# Designing a nanobody against a YCII-related protein

A surface that mixes charge with hydrophobic patches poses a chemical problem: a binder must cover the nonpolar groups without stranding charged ones away from water. This site, on a YCII-related domain-containing protein from Actinomycetes, combined helices, loops and a strand, all bearing charged or nonpolar side chains. Every structure and outcome below was a computational prediction, with no measurement behind it.

Target: MEPALQETFLMERYWPGAGRADVATAEEHLCRAAGELSRDGIPIRIVSSTWVPADEVVLTLFEAGEEDDVLEVSRRGGYPFDRMQRVEVVTEASRRWRGYDEHVRYQAR

Starting nanobody: EVQLVESGGGTVQPGGSLRLSCEVSGTTDRIVILGWDRQAPGKQRELVATITKNGSTRYADSVKGRFAISRDKDKNTVYLEMNNLKPEDTAVYYCDVILEARSPGGYSWSWGQGTQVTVSS

Here is the predicted structure of the unmutated complex.
């Protein structure tokens, strides 16, 4: 059992002119890279990715043991980015919007 | 503007050794990752080695035990010691850096122009 303290990081990529397929492909590469590190025993995963076309930005939320692991995933996945900050998730509004039971079932998975 | 200058490439016989160097200059941003990538003819660029600001290192499986990455904190220089070189190590080797800008949370990723390593009999 890995007792490592997990942190949450928000990665921002400014990507003018990107289409849905570009974002999907790039996120597949990033997910594959994170999976590679995770299989090597490094605690890291992608929680979600959000594309905001109007702002031309992709936001990727990571859980990781440390910032440097997120940077390594970027290098391994060939995924440039512009900003990254440690963040804390303070609301579960999406799960609450769909109902309290969805939150419980999601956590049990 | 950040500059990365690789040196130390050349031609060696199988089993030989080389030491690559990369000097990072032209920036006051904090160096958070230094690394080496390589690209062989007709192949995709592949990550070789990484050293973080805390000194942690990672290597591609193909080079583990033969290559060692290190950093000279005083000179903003990263090295790649390459031992027991094999023909499949033939490639252009690139130094890369991830910098953290003084403005909070900003990052950039830059590469040098590369140095050729050739392992042949």
């Amino acid at each position: 059992m890995e007792p490592a303290l997990q942190e949450t990081f928000l990665m921002e990529r400014y990507w003018p002119g990107a289409g849905r397929a570009d974002v999907a492909t790039a996120e597949e590469h990033l997910c594959r890279a994170a999976g590679e590190l995770s299989r090597d025993g490094i605690p890291i995963r992608i929680v979600s990715s959000t594309w905001v076309p109007a702002d031309e930005v992709v936001l990727t939320l990571f859980e990781a043991g440390e910032e440097d692991d997120v940077l390594e995933v970027s290098r391994r996945g060939g995924y440039p980015f512009d900003r990254m900050q440690r963040v804390e998730v303070v609301t579960e509004a999406s799960r609450r919007w769909r109902g309290y039971d969805e939150h419980v079932r999601y956590q049990a998975r | 503007e950040v500059q990365l200058v690789e040196s130390g490439g050349g031609t060696v016989q199988p089993g030989g050794s080389l030491r690559l160097s990369c000097e990072v200059s032209g920036t006051t941003d904090r160096i958070v990752i230094l690394g080496w990538d390589r690209q062989a003819p007709g192949k995709q660029r592949e990550l070789v080695a990484t050293i973080t600001k805390n000194g942690s290192t990672r290597y591609a499986d193909s080079v583990k035990g033969r290559f060692a990455i290190s950093r000279d904190k005083d000179k903003n220089t990263v090295y790649l010691e390459m031992n027991n070189l094999k023909p499949e190590d033939t490639a252009v080797y690139y130094c890369d850096v991830i910098l953290e800008a003084r403005s909070p949370g900003g990052y950039s990723w830059s590469w040098g122009q590369g140095t050729q390593v050739t392992v042949s009999s």

Numbering is sequential along each chain, not by an antibody scheme. Each round mutated the incumbent, the best design so far. Mutated residues always belong to the binder.

## Round 1

Ile33 to Gly, Arg58 to Val and Tyr107 to Lys ranked far worse than the starting design, with no reliable binding pose. Ile33 had rested on target Leu71 and Arg75, Arg58 had paired with target Asp69, and Tyr107 had covered target Leu71, Phe81 and Met84. Giving up so much together probably undermined the interface.

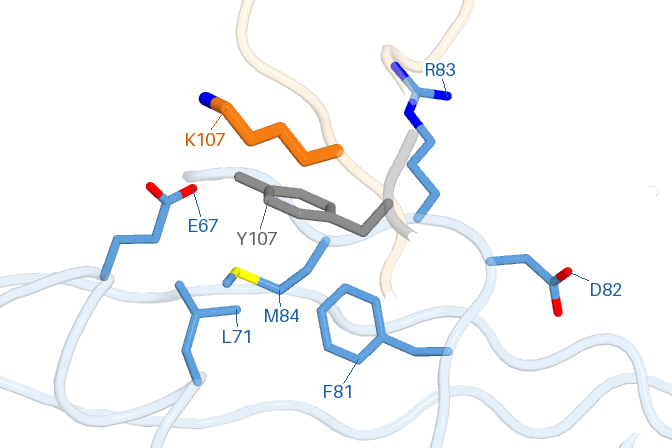
Tyr107 to Lys near target Leu71, Phe81 and Met84, with old side chains gray, new ones orange and target residues blue. Each close-up shows one of several predicted models, with close polar atoms joined by dashes; the text goes by what most predictions agree on, which may be fewer bonds.

## Round 2

Asp96 to Phe with Tyr107 to His was inferior by the score. The pose shifted, and Phe96 merely lay against target Arg75, where Asp96 had formed a salt bridge. His107 kept target Leu71 and Phe81 but lost Met84 and the hydrogen bond to Glu67.

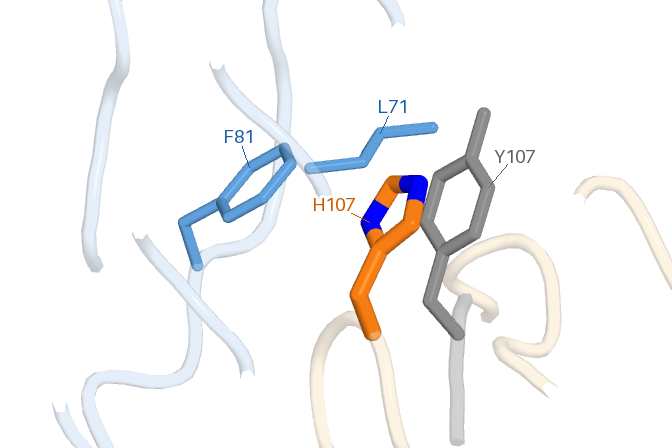
Tyr107 to His beside target Leu71 and Phe81, with the old binder laid onto the new pose.

## Round 3

Arg58 to Ser and Tyr107 to Arg ranked far worse, yielding no trustworthy pose. Serine was presumably too short to replace the salt bridge to target Asp69, while arginine, like lysine earlier, brought charge to a largely hydrophobic patch.

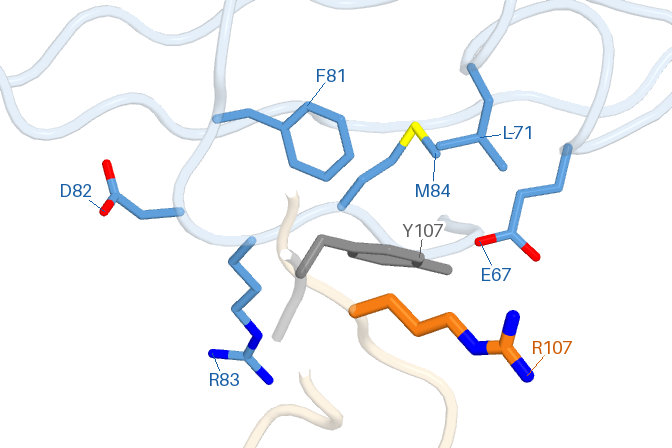
Tyr107 to Arg near target Glu67, Leu71, Phe81 and Met84.

## Round 4

Ser56 to Lys, Arg58 to Tyr and Tyr107 to Phe ranked better and became the incumbent. Ser56 had lacked a steady partner, whereas Lys56 formed salt bridges with target Glu66 and Asp69. Tyr58 still lay against target Ile42 and Glu72, and replaced a salt bridge with hydrogen bonds to Asp69 and the backbone of Asp68 and Asp69.

Phe107 gave up the hydrogen bond to target Glu67 but nestled against Phe81, Arg83 and Met84, keeping its backbone bond to Asp82. No single mutation could claim the gain.

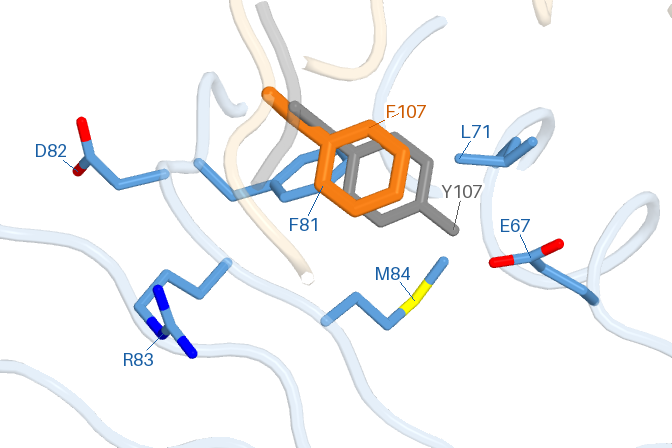
Tyr107 to Phe among target Glu67, Leu71 and Phe81 through Met84.

## Round 5

Tyr58 to Lys, Gly105 to Lys and Phe107 to Tyr proved far inferior, and the pose became uncertain. Tyrosine had already been accommodated at 107, so suspicion fell on losing the Tyr58 hydrogen bonds or crowding Gly105, whose backbone had bonded to target Met84.

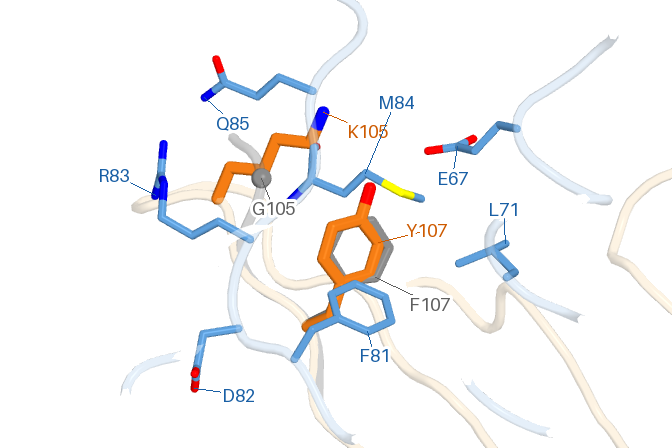
Phe107 to Tyr and Gly105 to Lys, laid onto the earlier pose near target Phe81 through Gln85.

## Round 6

Gly105 to Tyr with Phe107 to Leu ranked worse. Tyr105 only brushed target Asp82, and Leu107 retained just Phe81. Their backbone hydrogen bonds to target Met84 and Asp82 both vanished, suggesting that CDR3 had loosened from the strand.

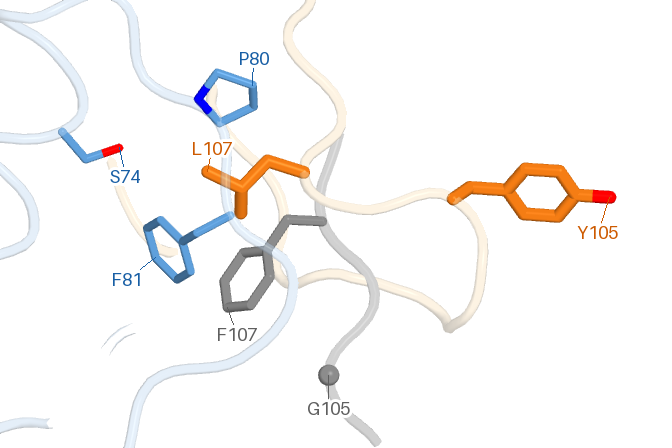
Phe107 to Leu and Gly105 to Tyr near target Ser74, Pro80 and Phe81, with the old binder laid onto the new pose.

## Round 7

Tyr59 to Trp and Gly106 to Asp were together superior by the score, and both were carried forward. Trp59 only grazed target Arg76, as tyrosine had. Asp106, however, turned a marginal contact into a salt bridge with target Arg83, the likelier source of the gain, although it was not tested alone. Binder Tyr58 also reached target Leu37.

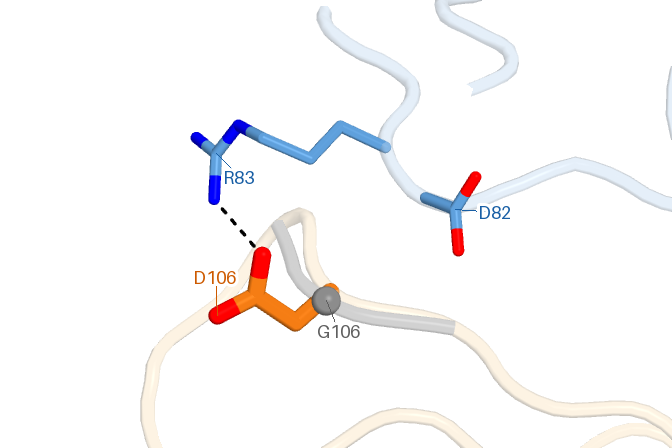
Gly106 to Asp beside target Asp82 and Arg83.

## Round 8

Thr50 to Asp, Tyr58 to Lys and Gly105 to Thr ranked far worse, with no dependable pose. Thr50 had hydrogen-bonded to both Glu72 and Arg75 of the target. A hydroxyl can serve either charge, whereas aspartate might repel Glu72. The other mutations disturbed the same positions as in round 5.

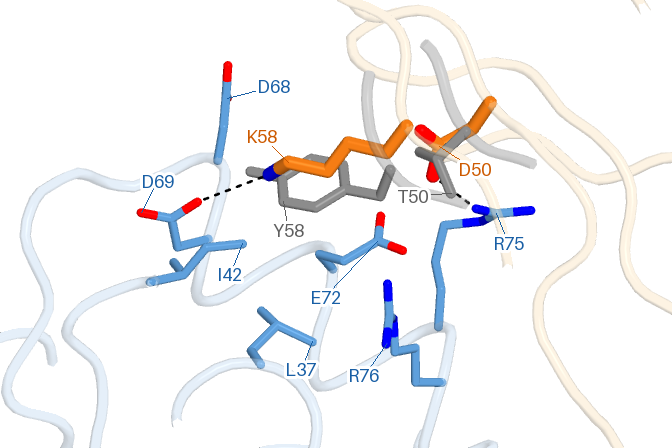
Tyr58 to Lys and Thr50 to Asp near target Leu37, Ile42, Asp69, Glu72 and Arg75.

## Round 9

Asp96 to Gly with Phe107 to Tyr ranked below the incumbent. Tyr107 kept the hydrophobic contacts and regained its hydrogen bond to target Glu67, but Gly96 abandoned the salt bridge to target Arg75. As in round 2, that missing charge pair was a plausible cost.

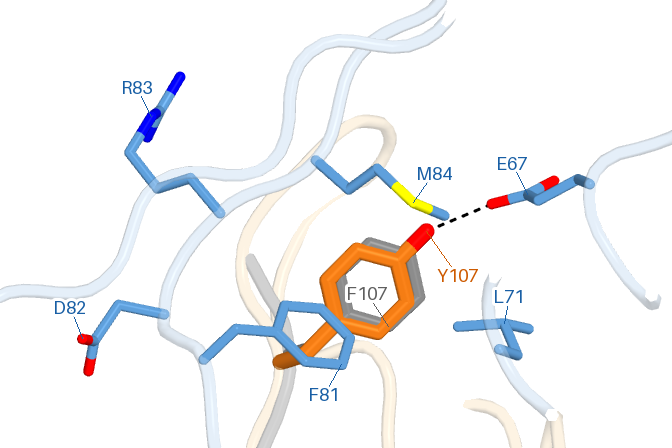
Phe107 to Tyr among target Glu67, Leu71, Phe81 and Met84.

## Round 10

Val32 to Ala, Asn54 to Thr and Trp109 to Phe ranked about level, so the incumbent stayed. Ala32 drew back from target Leu71, and position 54 remained marginal. Trp109 had covered target Arg75, Gly78 and Pro80; Phe109 settled on Pro80 and Phe81, perhaps an even exchange.

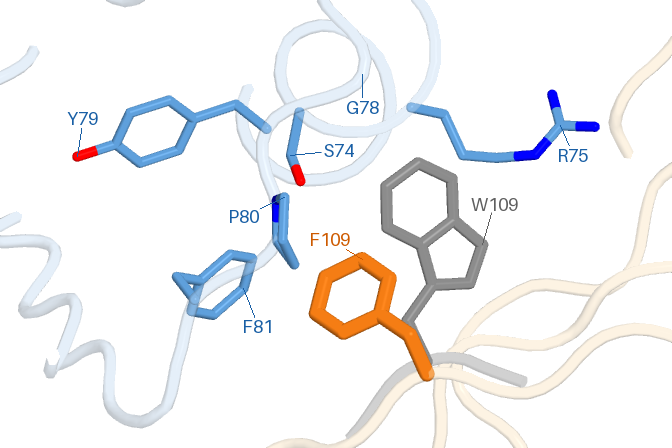
Trp109 to Phe near target Arg75, Gly78, Pro80 and Phe81.

## Round 11

Thr52 to Tyr and Asp106 to Tyr were far inferior by the score. Tyr106 touched target Arg83 without a salt bridge. Tyr52 hydrogen-bonded to the backbone of target Asp68 instead of its side chain, while binder Tyr58 lost its bonds to the target backbone, possibly through crowding.

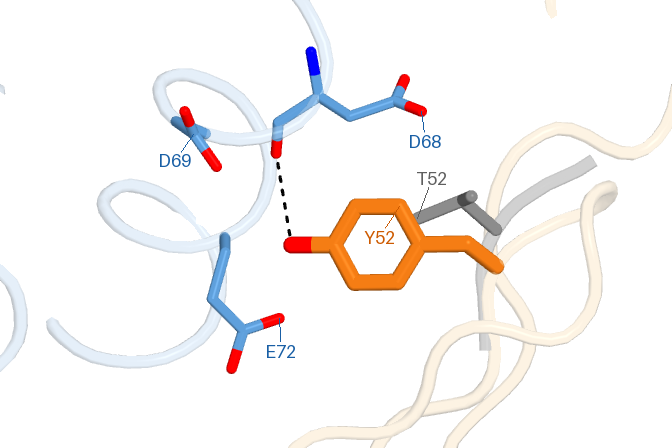
Thr52 to Tyr beside target Asp68, Asp69 and Glu72.

## Round 12

Lys56 to Thr with Asp106 to Ser ranked worse. These short, neutral side chains surrendered the salt bridges to target Glu66, Asp69 and Arg83. Binder Tyr58 again lost its backbone partners, so the cost could have had several sources.

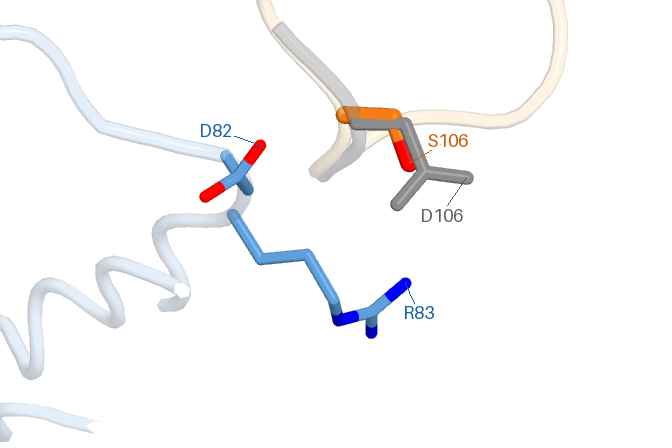
Asp106 to Ser beside target Asp82 and Arg83.

## Round 13

Thr52 to Tyr, Asp106 to Arg and Trp109 to Thr ranked far below the incumbent. Arg106 set a positive charge beside target Arg83, and Thr109 made no lasting contact. Tyr52 leaned on target Asp68 and Glu72 without hydrogen bonding, and binder Tyr58 once more let go of the target backbone.

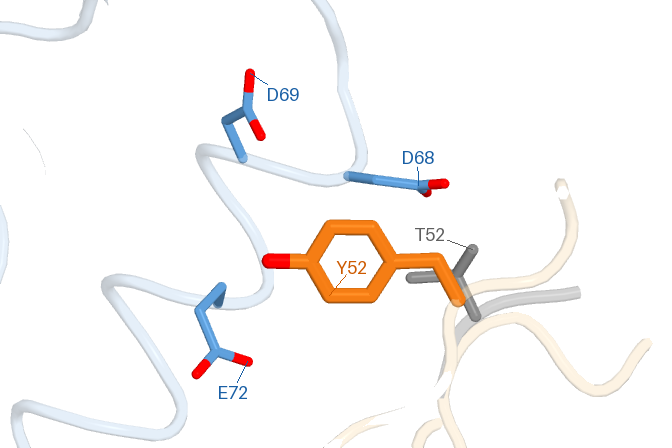
Thr52 to Tyr against target Asp68, Asp69 and Glu72.

## Round 14

Gly35 to Asn, Thr50 to Asn and Thr52 to Leu ranked far worse, and no convincing pose emerged. The threonines had hydrogen-bonded to target Asp68, Glu72 and Arg75. Leucine's side chain cannot do that, and the larger asparagines may have lacked room.

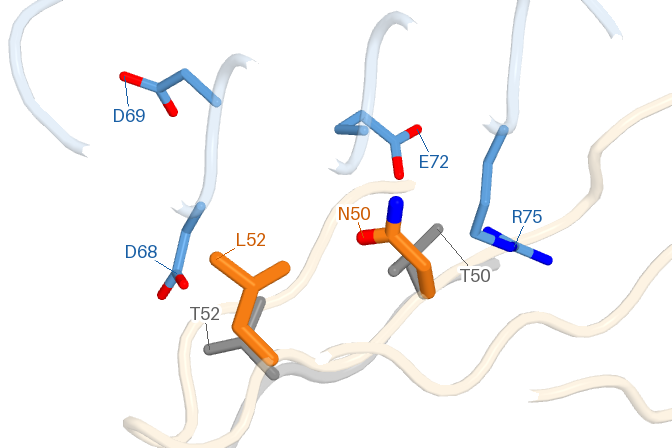
Thr50 to Asn and Thr52 to Leu, laid onto the earlier pose near target Asp68, Glu72 and Arg75.

## Round 15

Asp106 to Glu with Phe107 to Met roughly tied the incumbent and was not kept. Met107 held target Leu71, Phe81 and the backbone bond to Asp82, but not Met84. Glu106 made no salt bridge. An unfavorable approach of binder Glu100 to target Glu67 also disappeared, which may have offset these losses.

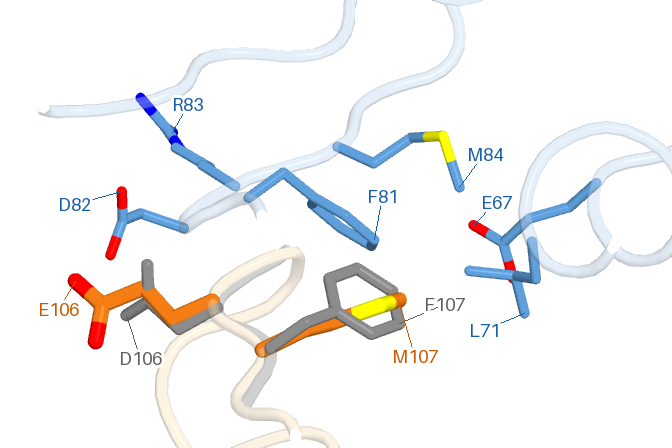
Phe107 to Met and Asp106 to Glu near target Leu71 and Phe81 through Met84.

## Round 16

Asn54 to His, Lys56 to Leu and Ile98 to Thr were far inferior, leaving the pose unresolved. Leucine could not replace the salt bridges to target Glu66 and Asp69, and threonine offered less nonpolar surface for target Arg75; either might have mattered.

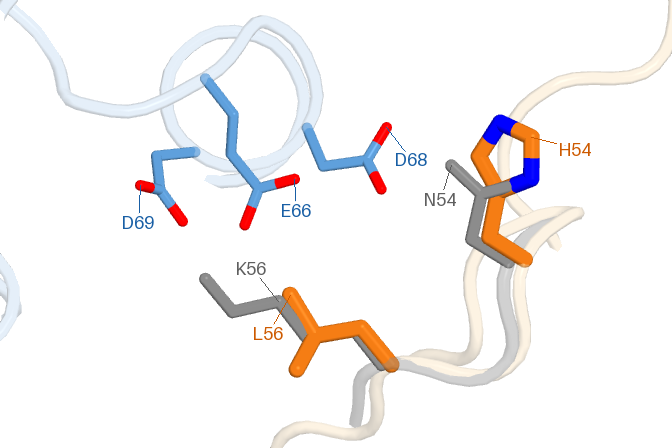
Lys56 to Leu and Asn54 to His, laid onto the earlier pose near target Glu66, Asp68 and Asp69.

## Round 17

Gly35 to Lys, Ile98 to Val and Asp106 to Leu ranked far worse, without a credible pose. Gly35 had sat near target Arg75, where lysine probably added both bulk and repulsion. Val98 shortened a side chain touching that arginine, and Leu106 removed the charge facing target Arg83.

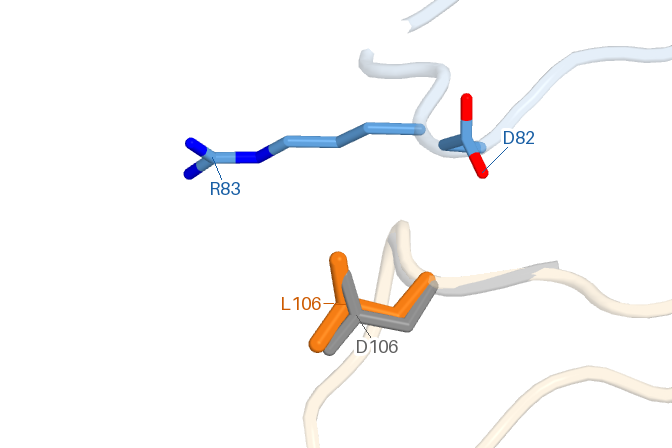
Asp106 to Leu beside target Asp82 and Arg83.

## What this target wants

The best design came from round 7 and ranked far better than the start, with a confidently predicted interface. It carried Lys56, Tyr58, Trp59, Asp106 and Phe107.

Final nanobody: EVQLVESGGGTVQPGGSLRLSCEVSGTTDRIVILGWDRQAPGKQRELVATITKNGKTYWADSVKGRFAISRDKDKNTVYLEMNNLKPEDTAVYYCDVILEARSPGDFSWSWGQGTQVTVSS

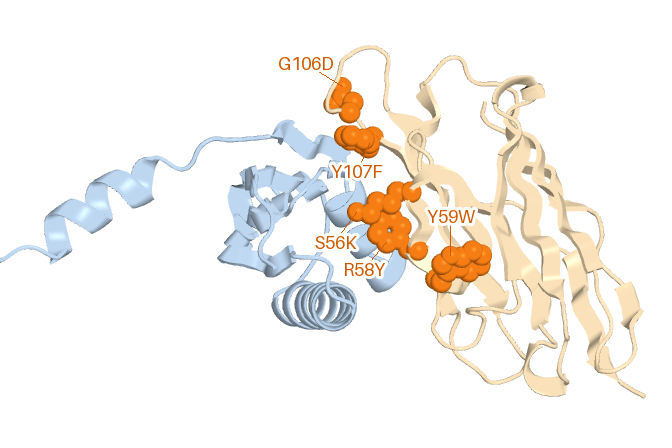
The final complex, with the target pale blue, the binder pale orange and side chains that differ from the start as orange spheres.

Although mutations were never tested singly, the predictions favored a consistent pattern. The target's acidic stretch from Glu66 to Glu72 suited hydrogen-bond donors on the binder: lysine at 56, tyrosine at 58, and compact threonines at 50 and 52. Target Arg75 suited binder aspartates at 37 and 96, with Ile98 and an aromatic ring at 109 nearby.

Along the target's strand, the predictions favored binder Gly105 for backbone pairing and an acid at 106, where aspartate reached target Arg83. Position 107 called for a large hydrophobic side chain over target Leu71 and Phe81, with phenylalanine favored and methionine apparently tolerated.

The changes to avoid, by these predictions, were positive charge at binder positions 106 or 107, extra bulk at 35, 52 or 105, and loss of the charge on Lys56 or Asp96.